An aspartate just behind the N-terminus stood out at this site on a universal stress protein from Haloferacales. It belonged to an acidic patch of loops, bordered by strands and a helix, that a nanobody was designed to cover.

Target sequence: MYDSILVPTDGSEGTAVALEHALDIAKTRDATVHALSVVDRRIRMAAGVEQREAVANSLHDRAIEAVEAVADAARDADVQATTAVRKGVPYRCILDYADEHDVDLVVMGTHGRTGRDKLASLGSVTERVVQNTNRPVLVVSI

Starting nanobody: DVQLQESGGGLVQAGGSLRLSCAASGSLLSFKRVGWWRQAPGKEREFVARIREAEDTKLADSVKGRFTISIDSAENTLALQMNRLKPEDTAVYYCFAKGRREYWGQGTQVTVSS

The predicted pose of the binder on its target:
Amino acid sequence: MYDSILVPTDGSEGTAVALEHALDIAKTRDATVHALSVVDRRIRMAAGVEQREAVANSLHDRAIEAVEAVADAARDADVQATTAVRKGVPYRCILDYADEHDVDLVVMGTHGRTGRDKLASLGSVTERVVQNTNRPVLVVSI
Amino acid sequence: DVQLQESGGGLVQAGGSLRLSCAASGSLLSFKRVGWWRQAPGKEREFVARIREAEDTKLADSVKGRFTISIDSAENTLALQMNRLKPEDTAVYYCFAKGRREYWGQGTQVTVSS
Repeated sequence: MYDSILVPTDGSEGTAVALEHALDIAKTRDATVHALSVVDRRIRMAAGVEQREAVANSLHDRAIEAVEAVADAARDADVQATTAVRKGVPYRCILDYADEHDVDLVVMGTHGRTGRDKLASLGSVTERVVQNTNRPVLVVSI
Repeated sequence: DVQLQESGGGLVQAGGSLRLSCAASGSLLSFKRVGWWRQAPGKEREFVARIREAEDTKLADSVKGRFTISIDSAENTLALQMNRLKPEDTAVYYCFAKGRREYWGQGTQVTVSS
């Protein structure tokens, strides 16, 4: 059933926990893991005009590092992996990638913050993905 | 191991039709997933259509209503019928099969002129 698993990746500890579950499923199912990092376009737009290129390059480099870390973890687990970096609105990029790559399962963590943010059961990206996809989503509590 | 060979690519005018075929060295019905992906110049390879467990068909939204995927079990070929072709359908089309491992063909070029 699961041959293609998408792990949206931001380099956080929530990503690492979600990835552990995704790799376990992928190893058992002989599935391919897709690591996707999204450079949020809105963050770039907040920078000053002359700083925008430098901020964009820094965010892109960190996105590359994040997906490469997933690929390294997958290789260590004998799981096939593919990496991608997209620019845009995170939940839309996740949904579009899943369609474009025929993804069977999306594995995401919750992104709670201390205090008030922990009263919400899901982060905003995860909530949007769950609400807008017909695909199974595995949400891993952090 | 499993060999996949695409054929039927070529040049066609917008609005036209083309049929791609993929021959496989093993039974296509035994794969968990068979299908077609494509890659346009400067873009990532993207999903077009697939058949899962020999019966569950899915097409990418961009080709729904225009493309049809099927298996001819007598010839052991996977077909992609492409109708009402658009210039944005221009790409190298790859046959794909997934069993324990993923298998890919070498690709066939489809070019749609305006």

Every structure and outcome here was computed, with changes in binding read from how a structure prediction model judged each interface, and nothing was measured. Numbering runs sequentially along each chain. Target residues are marked as such, and all others belong to the binder.

At the start, K32 and R33 in CDR1 formed salt bridges to that aspartate, target D3, and R33 also reached target D102 and D104. In CDR2, R50 and K58 paired with target D102, and R52 with target D104. Framework W37 and F47 rested on target H101, while E44 paired with target R86. From CDR3, K98 lay against target D3 and E102 hydrogen-bonded to target T32. Each design was compared with its parent, the best sequence up to that point.

Where F31M/K98Q was introduced, predicted affinity climbed. Position 31 in CDR1 made no lasting contact as either residue. K98 had hydrogen-bonded to the backbone of target D30, whereas Q98 bonded to the backbone of target D3, a job a neutral amide does well. K32 picked up the target D30 backbone and R52 gained a salt bridge to target D3, although R33 lost its bridges to target D3 and D104. Glutamine was the likelier contributor, but the mutations were not separated. Both carried forward.

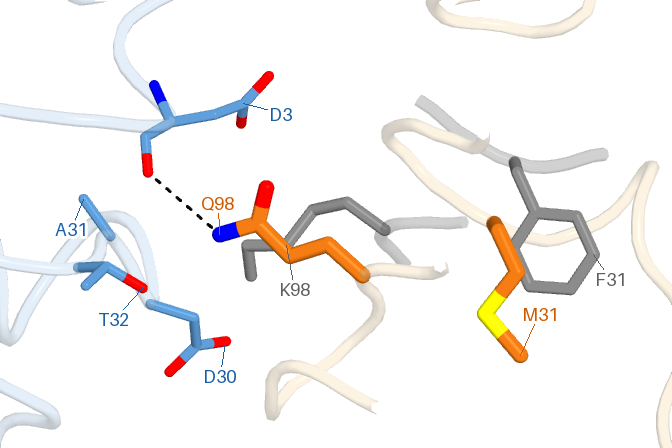
K98Q and F31M near target D3, D30, A31 and T32, with old side chains in gray, new ones in orange and target residues in blue. Each close-up shows one of several predicted models, with close polar atoms joined by dashes; some don't hold up in repeat predictions, and the text doesn't count them.

Per the model, R100G/E102Q probably lowered affinity. In CDR3, G100 traded the arginine's packing on target D30 for a backbone hydrogen bond to target T32. Q102 kept its backbone bond to target Q80 but lost the glutamate's hydrogen bond to target T32 and its packing there. The pose shifted, and K32 let go of the backbone of target R29 and D30. The parent stayed.

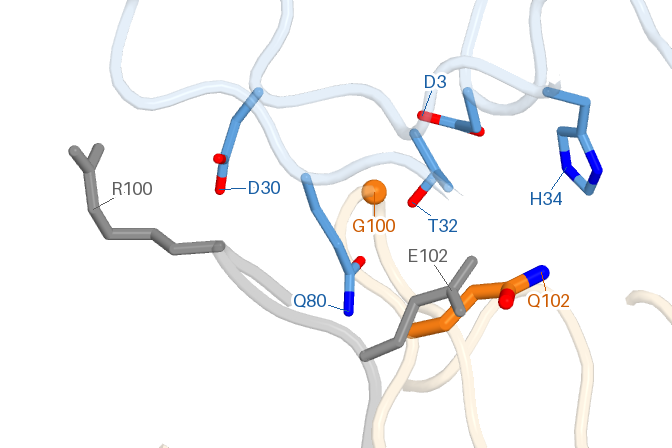
E102Q and R100G with target D3, D30, T32, H34 and Q80.

The K32R/R100G variant was built from that same parent and was predicted to be the stronger binder. K32 had bridged to target D3 and bonded to the backbone of target R29 and D30. In a shifted pose, R32 bridged to both target D3 and D104 and bonded to the backbone of target M1, plausibly because its broad guanidinium group can serve several acceptors at once. G100 again bonded to target T32 through its backbone. Since R100G appeared in both a loss and a gain, its partner mutation seemed to matter. This became the parent.

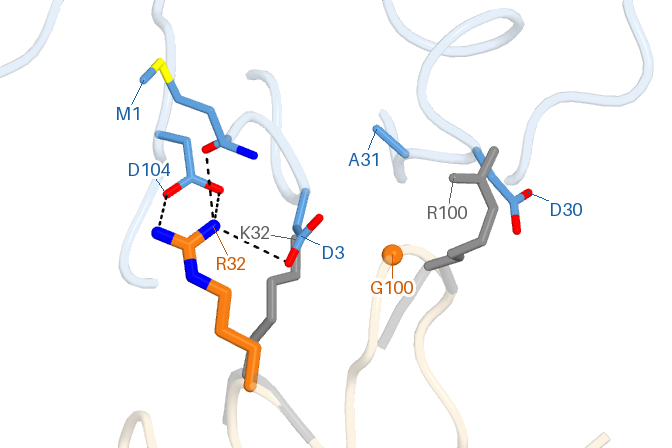
K32R and R100G with target M1, D3, D30, A31 and D104, the earlier binder overlaid on the new pose.

Basically, L28I/A54N/G99R pushed predicted binding upward. Positions 28 in CDR1 and 54 in CDR2 had no stable contacts before or after, and R99 in CDR3 only grazed target D3. Elsewhere, R32 settled against target D3 and R33 regained its bridge to target D104, while K58 lost one to target D99. Extra positive charge may have suited the acidic surface, but the mutated residues' own contacts did not explain the gain. All three were kept in the new parent.

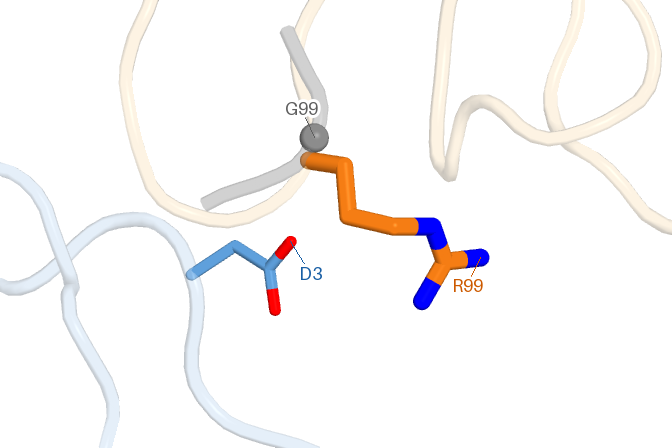
G99R beside target D3.

Bearing R52A/R99D, the binder was predicted to bind far less strongly. A52 could not form the salt bridge R52 had made with target D102, and the binder's new D99 made no lasting contact. The nanobody adopted a different pose, with A52 just brushing target R41. Removing two positive charges and adding a negative one probably made it a poor match for the acidic patch.

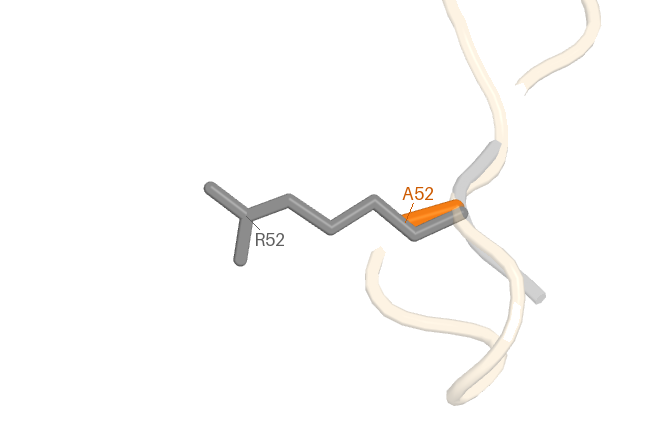
R52A with the parent overlaid on the variant's pose and no target residue near enough to draw.

With R32M/R99T, predicted affinity fell steeply, and the model could not place the binder with confidence. Methionine is long but uncharged, so it could not replace the salt bridges from R32 to target D3 and D104. That looked more serious than losing the faint touch of R99, though both changed together.

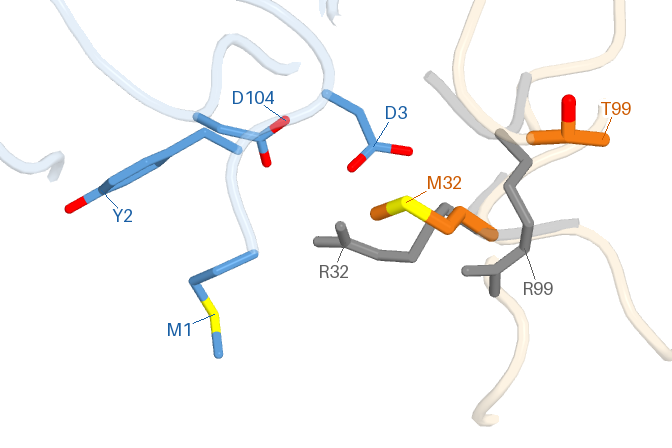
R32M and R99T overlaid on the parent's pose, with target M1, Y2, D3 and D104.

According to the model, R33L/K58R/E102P probably cut affinity sharply. L33 packed against target H101 and D102 but lacked the arginine's bridges to target D102 and D104. P102 touched target T82, giving up the glutamate's packing on target T32, its hydrogen bond to target H34 and its backbone bond to target Q80. Where K58 had bonded to the backbone of target D99, R58 formed salt bridges with target D96 and D99. These evidently did not compensate, and the pose shifted.

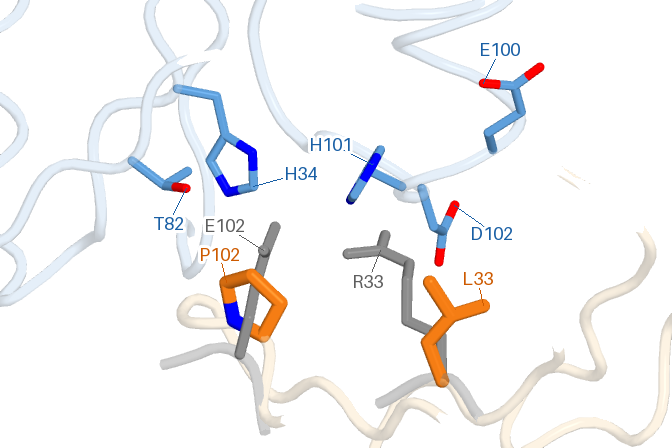
R33L and E102P with target H34, T82, E100, H101 and D102, the parent overlaid on the variant's pose.

K58R/G100E/E102R, made from the same parent, came out as a far weaker binder in the prediction, with no reliable placement. The parent's G100 backbone had bonded to target D3 and T32, so a glutamate there would have brought bulk and negative charge close to an aspartate. E102R also reversed the charge facing target H34. Either could have been responsible, and the effect of K58R remained unknown.

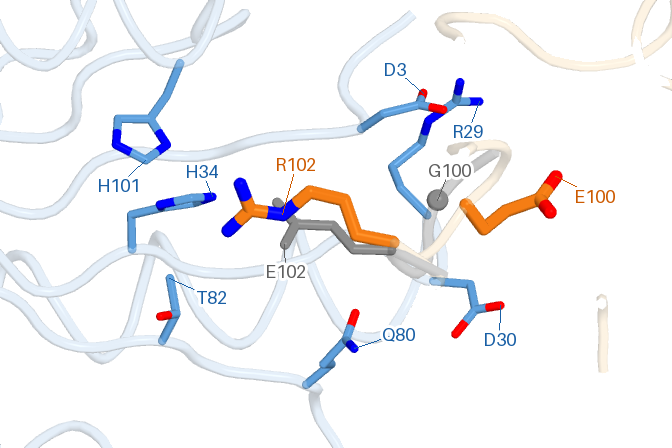
E102R and G100E overlaid on the parent's pose, near target D3, R29, D30, H34, Q80, T82 and H101.

In short, R32K/G100R drove predicted binding far downward, leaving no trustworthy pose. This reversed the earlier K32R/R100G step, removing the guanidinium that linked target M1, D3 and D104 and putting a large side chain back at position 100. Lysine and arginine had been workable at these positions in the starting design, so their effect apparently depended on the surrounding sequence.

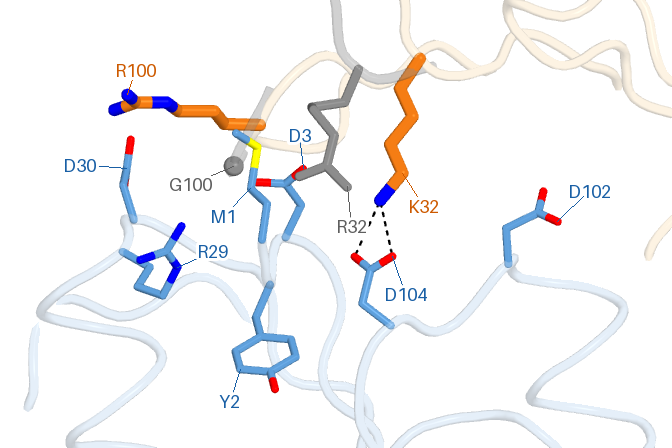
R32K and G100R with target M1, Y2, D3, R29, D30, D102 and D104.

Carrying R32N/E102L, the binder was expected to hold the target less strongly. N32 still packed on target D3 and hydrogen-bonded to it, but the short, neutral amide formed no salt bridges and missed target M1 and D104. L102 kept the backbone bond to target Q80 while losing target T32 and H34. F47 also came away from target E100. Retaining a polar link to target D3 may have limited the damage.

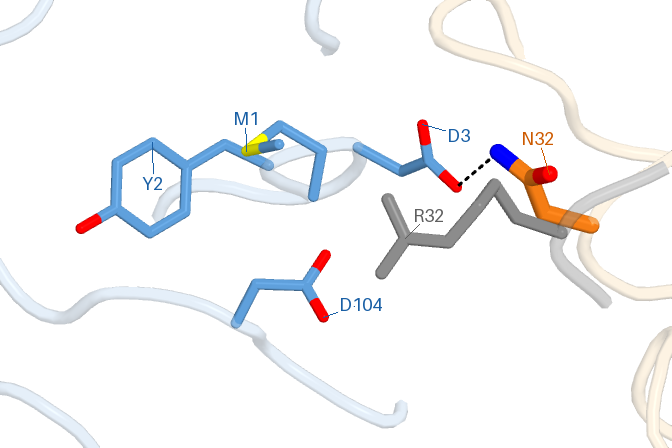
R32N with target M1, Y2, D3 and D104.

Where E53D/T57I was made, predicted affinity was essentially preserved. Neither CDR2 position had a persistent target contact before or after, which probably explained the tolerance. R50 stopped packing on target D102, and R52 no longer sat near the like-charged target R135. The mutations were not carried forward.

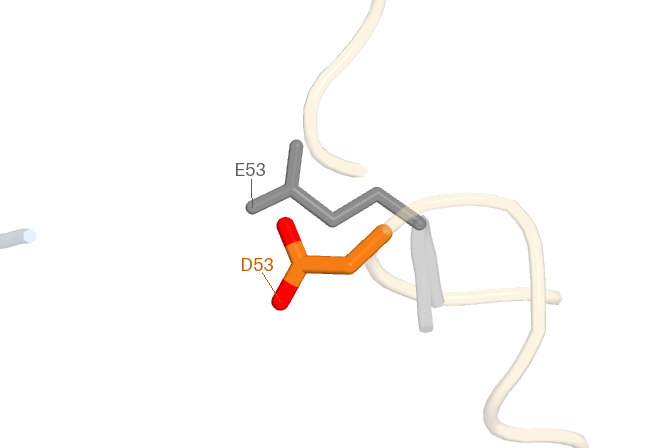
E53D, with no target residue near enough to draw.

By the model's estimate, R32S/R33D lowered affinity greatly, and no dependable pose emerged. These two arginines had together engaged target D3, D102 and D104. Serine offered neither their reach nor their charge, and an aspartate would be expected to repel that cluster.

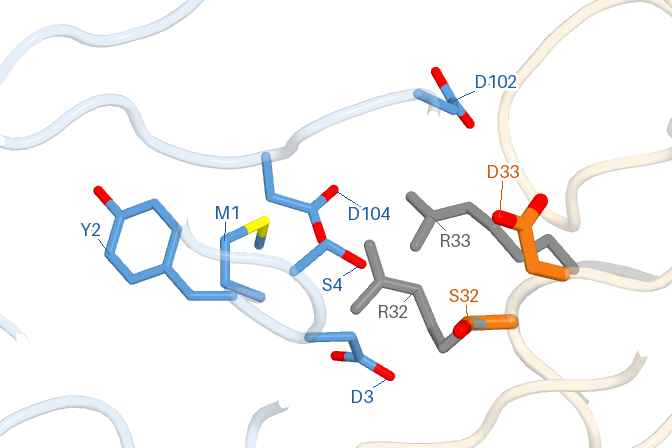
R32S and R33D overlaid on the parent's pose, with target M1, Y2, D3, S4, D102 and D104.

R52K/E53D/T57I was predicted to be neither stronger nor weaker than the parent. Positions 53 and 57 again stayed off the target, and K52 only skimmed target D102, where R52 had formed a salt bridge. R101 gained a bridge to target D30 as F47 lost target E100. Since E53D/T57I alone had been neutral, R52K appeared neutral too, suggesting that the bridge from position 52 was dispensable. The parent was retained.

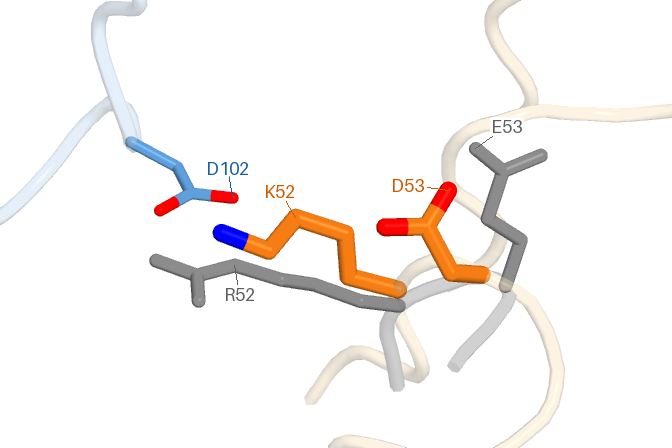
R52K and E53D, with target D102.

Put simply, R52K/E102D sent predicted binding steeply downward. K52 kept the salt bridge to target D102 this time. The binder's new D102 still packed on target T32 and kept the backbone bond to target Q80, but lost the hydrogen bond to target H34. Q98 also released the backbone of target D3. With R52K tolerated in the previous design, E102D was the likelier cause: the charge was unchanged, but a side chain one carbon shorter apparently could not reach the histidine.

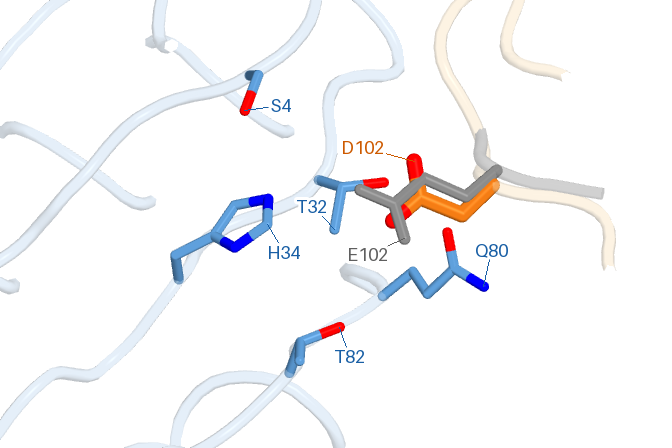
E102D with target S4, T32, H34, Q80 and T82.

With R32F/R99N in place, the binder was modelled as binding much less strongly, and its position was uncertain. A phenyl ring could supply none of the salt bridges or hydrogen bonding that R32 had offered target M1, D3 and D104. R99N removed another positive charge beside target D3 and may have added to the loss.

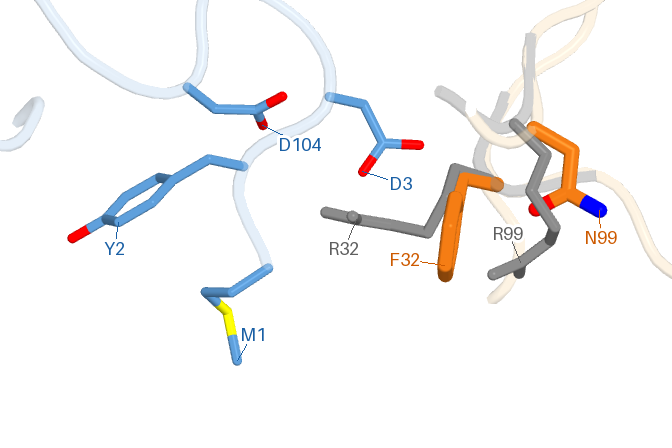
R32F and R99N overlaid on the parent's pose, with target M1, Y2, D3 and D104.

When R32V/R101S was introduced, computed affinity dropped sharply. V32 packed on target D3 but made none of the arginine's polar contacts. In CDR3, R101 had paired backbone to backbone with target D30 and rested on target Q80, whereas S101 only lightly touched target D30, T32 and Q80. Both loops seemed to loosen their grip.

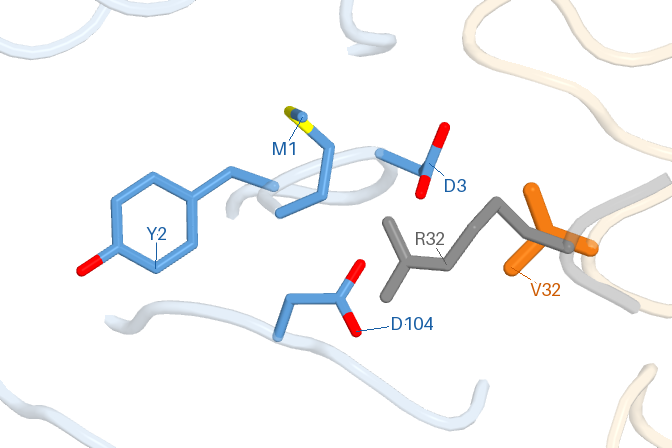
R32V with target M1, Y2, D3 and D104.

Per the model, R50H/G100H probably reduced affinity severely, with no convincing pose. R50 had packed on target D102 and bridged to it, a role that a shorter, mostly neutral histidine would fill poorly. A ring at position 100 may also have crowded the close backbone approach to target D3 and T32.

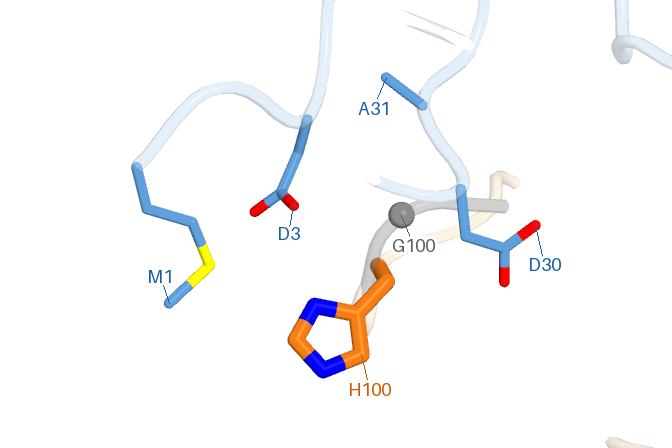
G100H with target M1, D3, D30 and A31.

The R99T/G100L variant was predicted to be by far the weaker binder against its parent. The backbone bonds from position 100 to target D3 and T32 disappeared as the nanobody moved to another surface. There L100 packed among target A16, L19, V70 and A73, and T99 grazed target A69. The leucine had found hydrophobic company, but apparently nothing to match the polar network left behind.

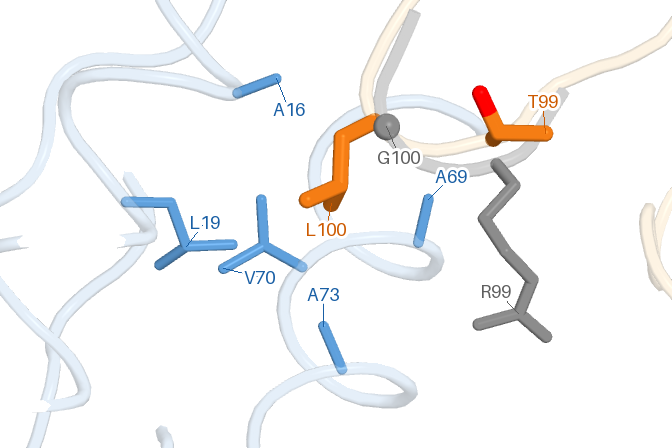
G100L and R99T with target A16, L19, A69, V70 and A73, the parent overlaid on the variant's pose.

The best design overall was therefore the one produced by L28I/A54N/G99R. It carried L28I/F31M/K32R/A54N/K98Q/G99R/R100G relative to the start and was predicted to bind far better, with a confidently modelled interface.

Final nanobody: DVQLQESGGGLVQAGGSLRLSCAASGSILSMRRVGWWRQAPGKEREFVARIRENEDTKLADSVKGRFTISIDSAENTLALQMNRLKPEDTAVYYCFAQRGREYWGQGTQVTVSS

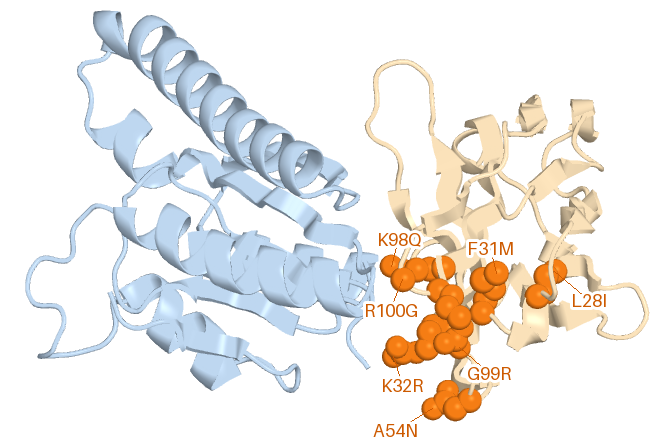
The whole final complex, with the target in pale blue, the binder in pale orange and side chains that differ from the start as orange spheres.

The predictions favored long, positively charged side chains over the target's acidic cluster: R32 for target D3, D104 and the M1 backbone, R33 for target D102 and D104, and R50 for target D102. Position 52 accepted arginine or lysine, while positions 53 and 57 tolerated the changes tried. Framework W37 and F47 covered the helix at target E100 and H101, and E44 paired with target R86, though none of these was varied.

In CDR3, the predictions favored a close, polar fit, with glutamine at 98 bonding to target D3 and S4, glycine at 100 letting the backbone approach target D3 and T32, arginine at 101 lying along target D30 and Q80, and a full-length glutamate at 102 reaching target H34. Most of these preferences were inferred from combined mutations. On that evidence, the things to avoid were neutral or acidic replacements for the interface arginines, including R99 at the edge, bulk at position 100 once the loop had settled, and any shortening or loss of the carboxylate at position 102.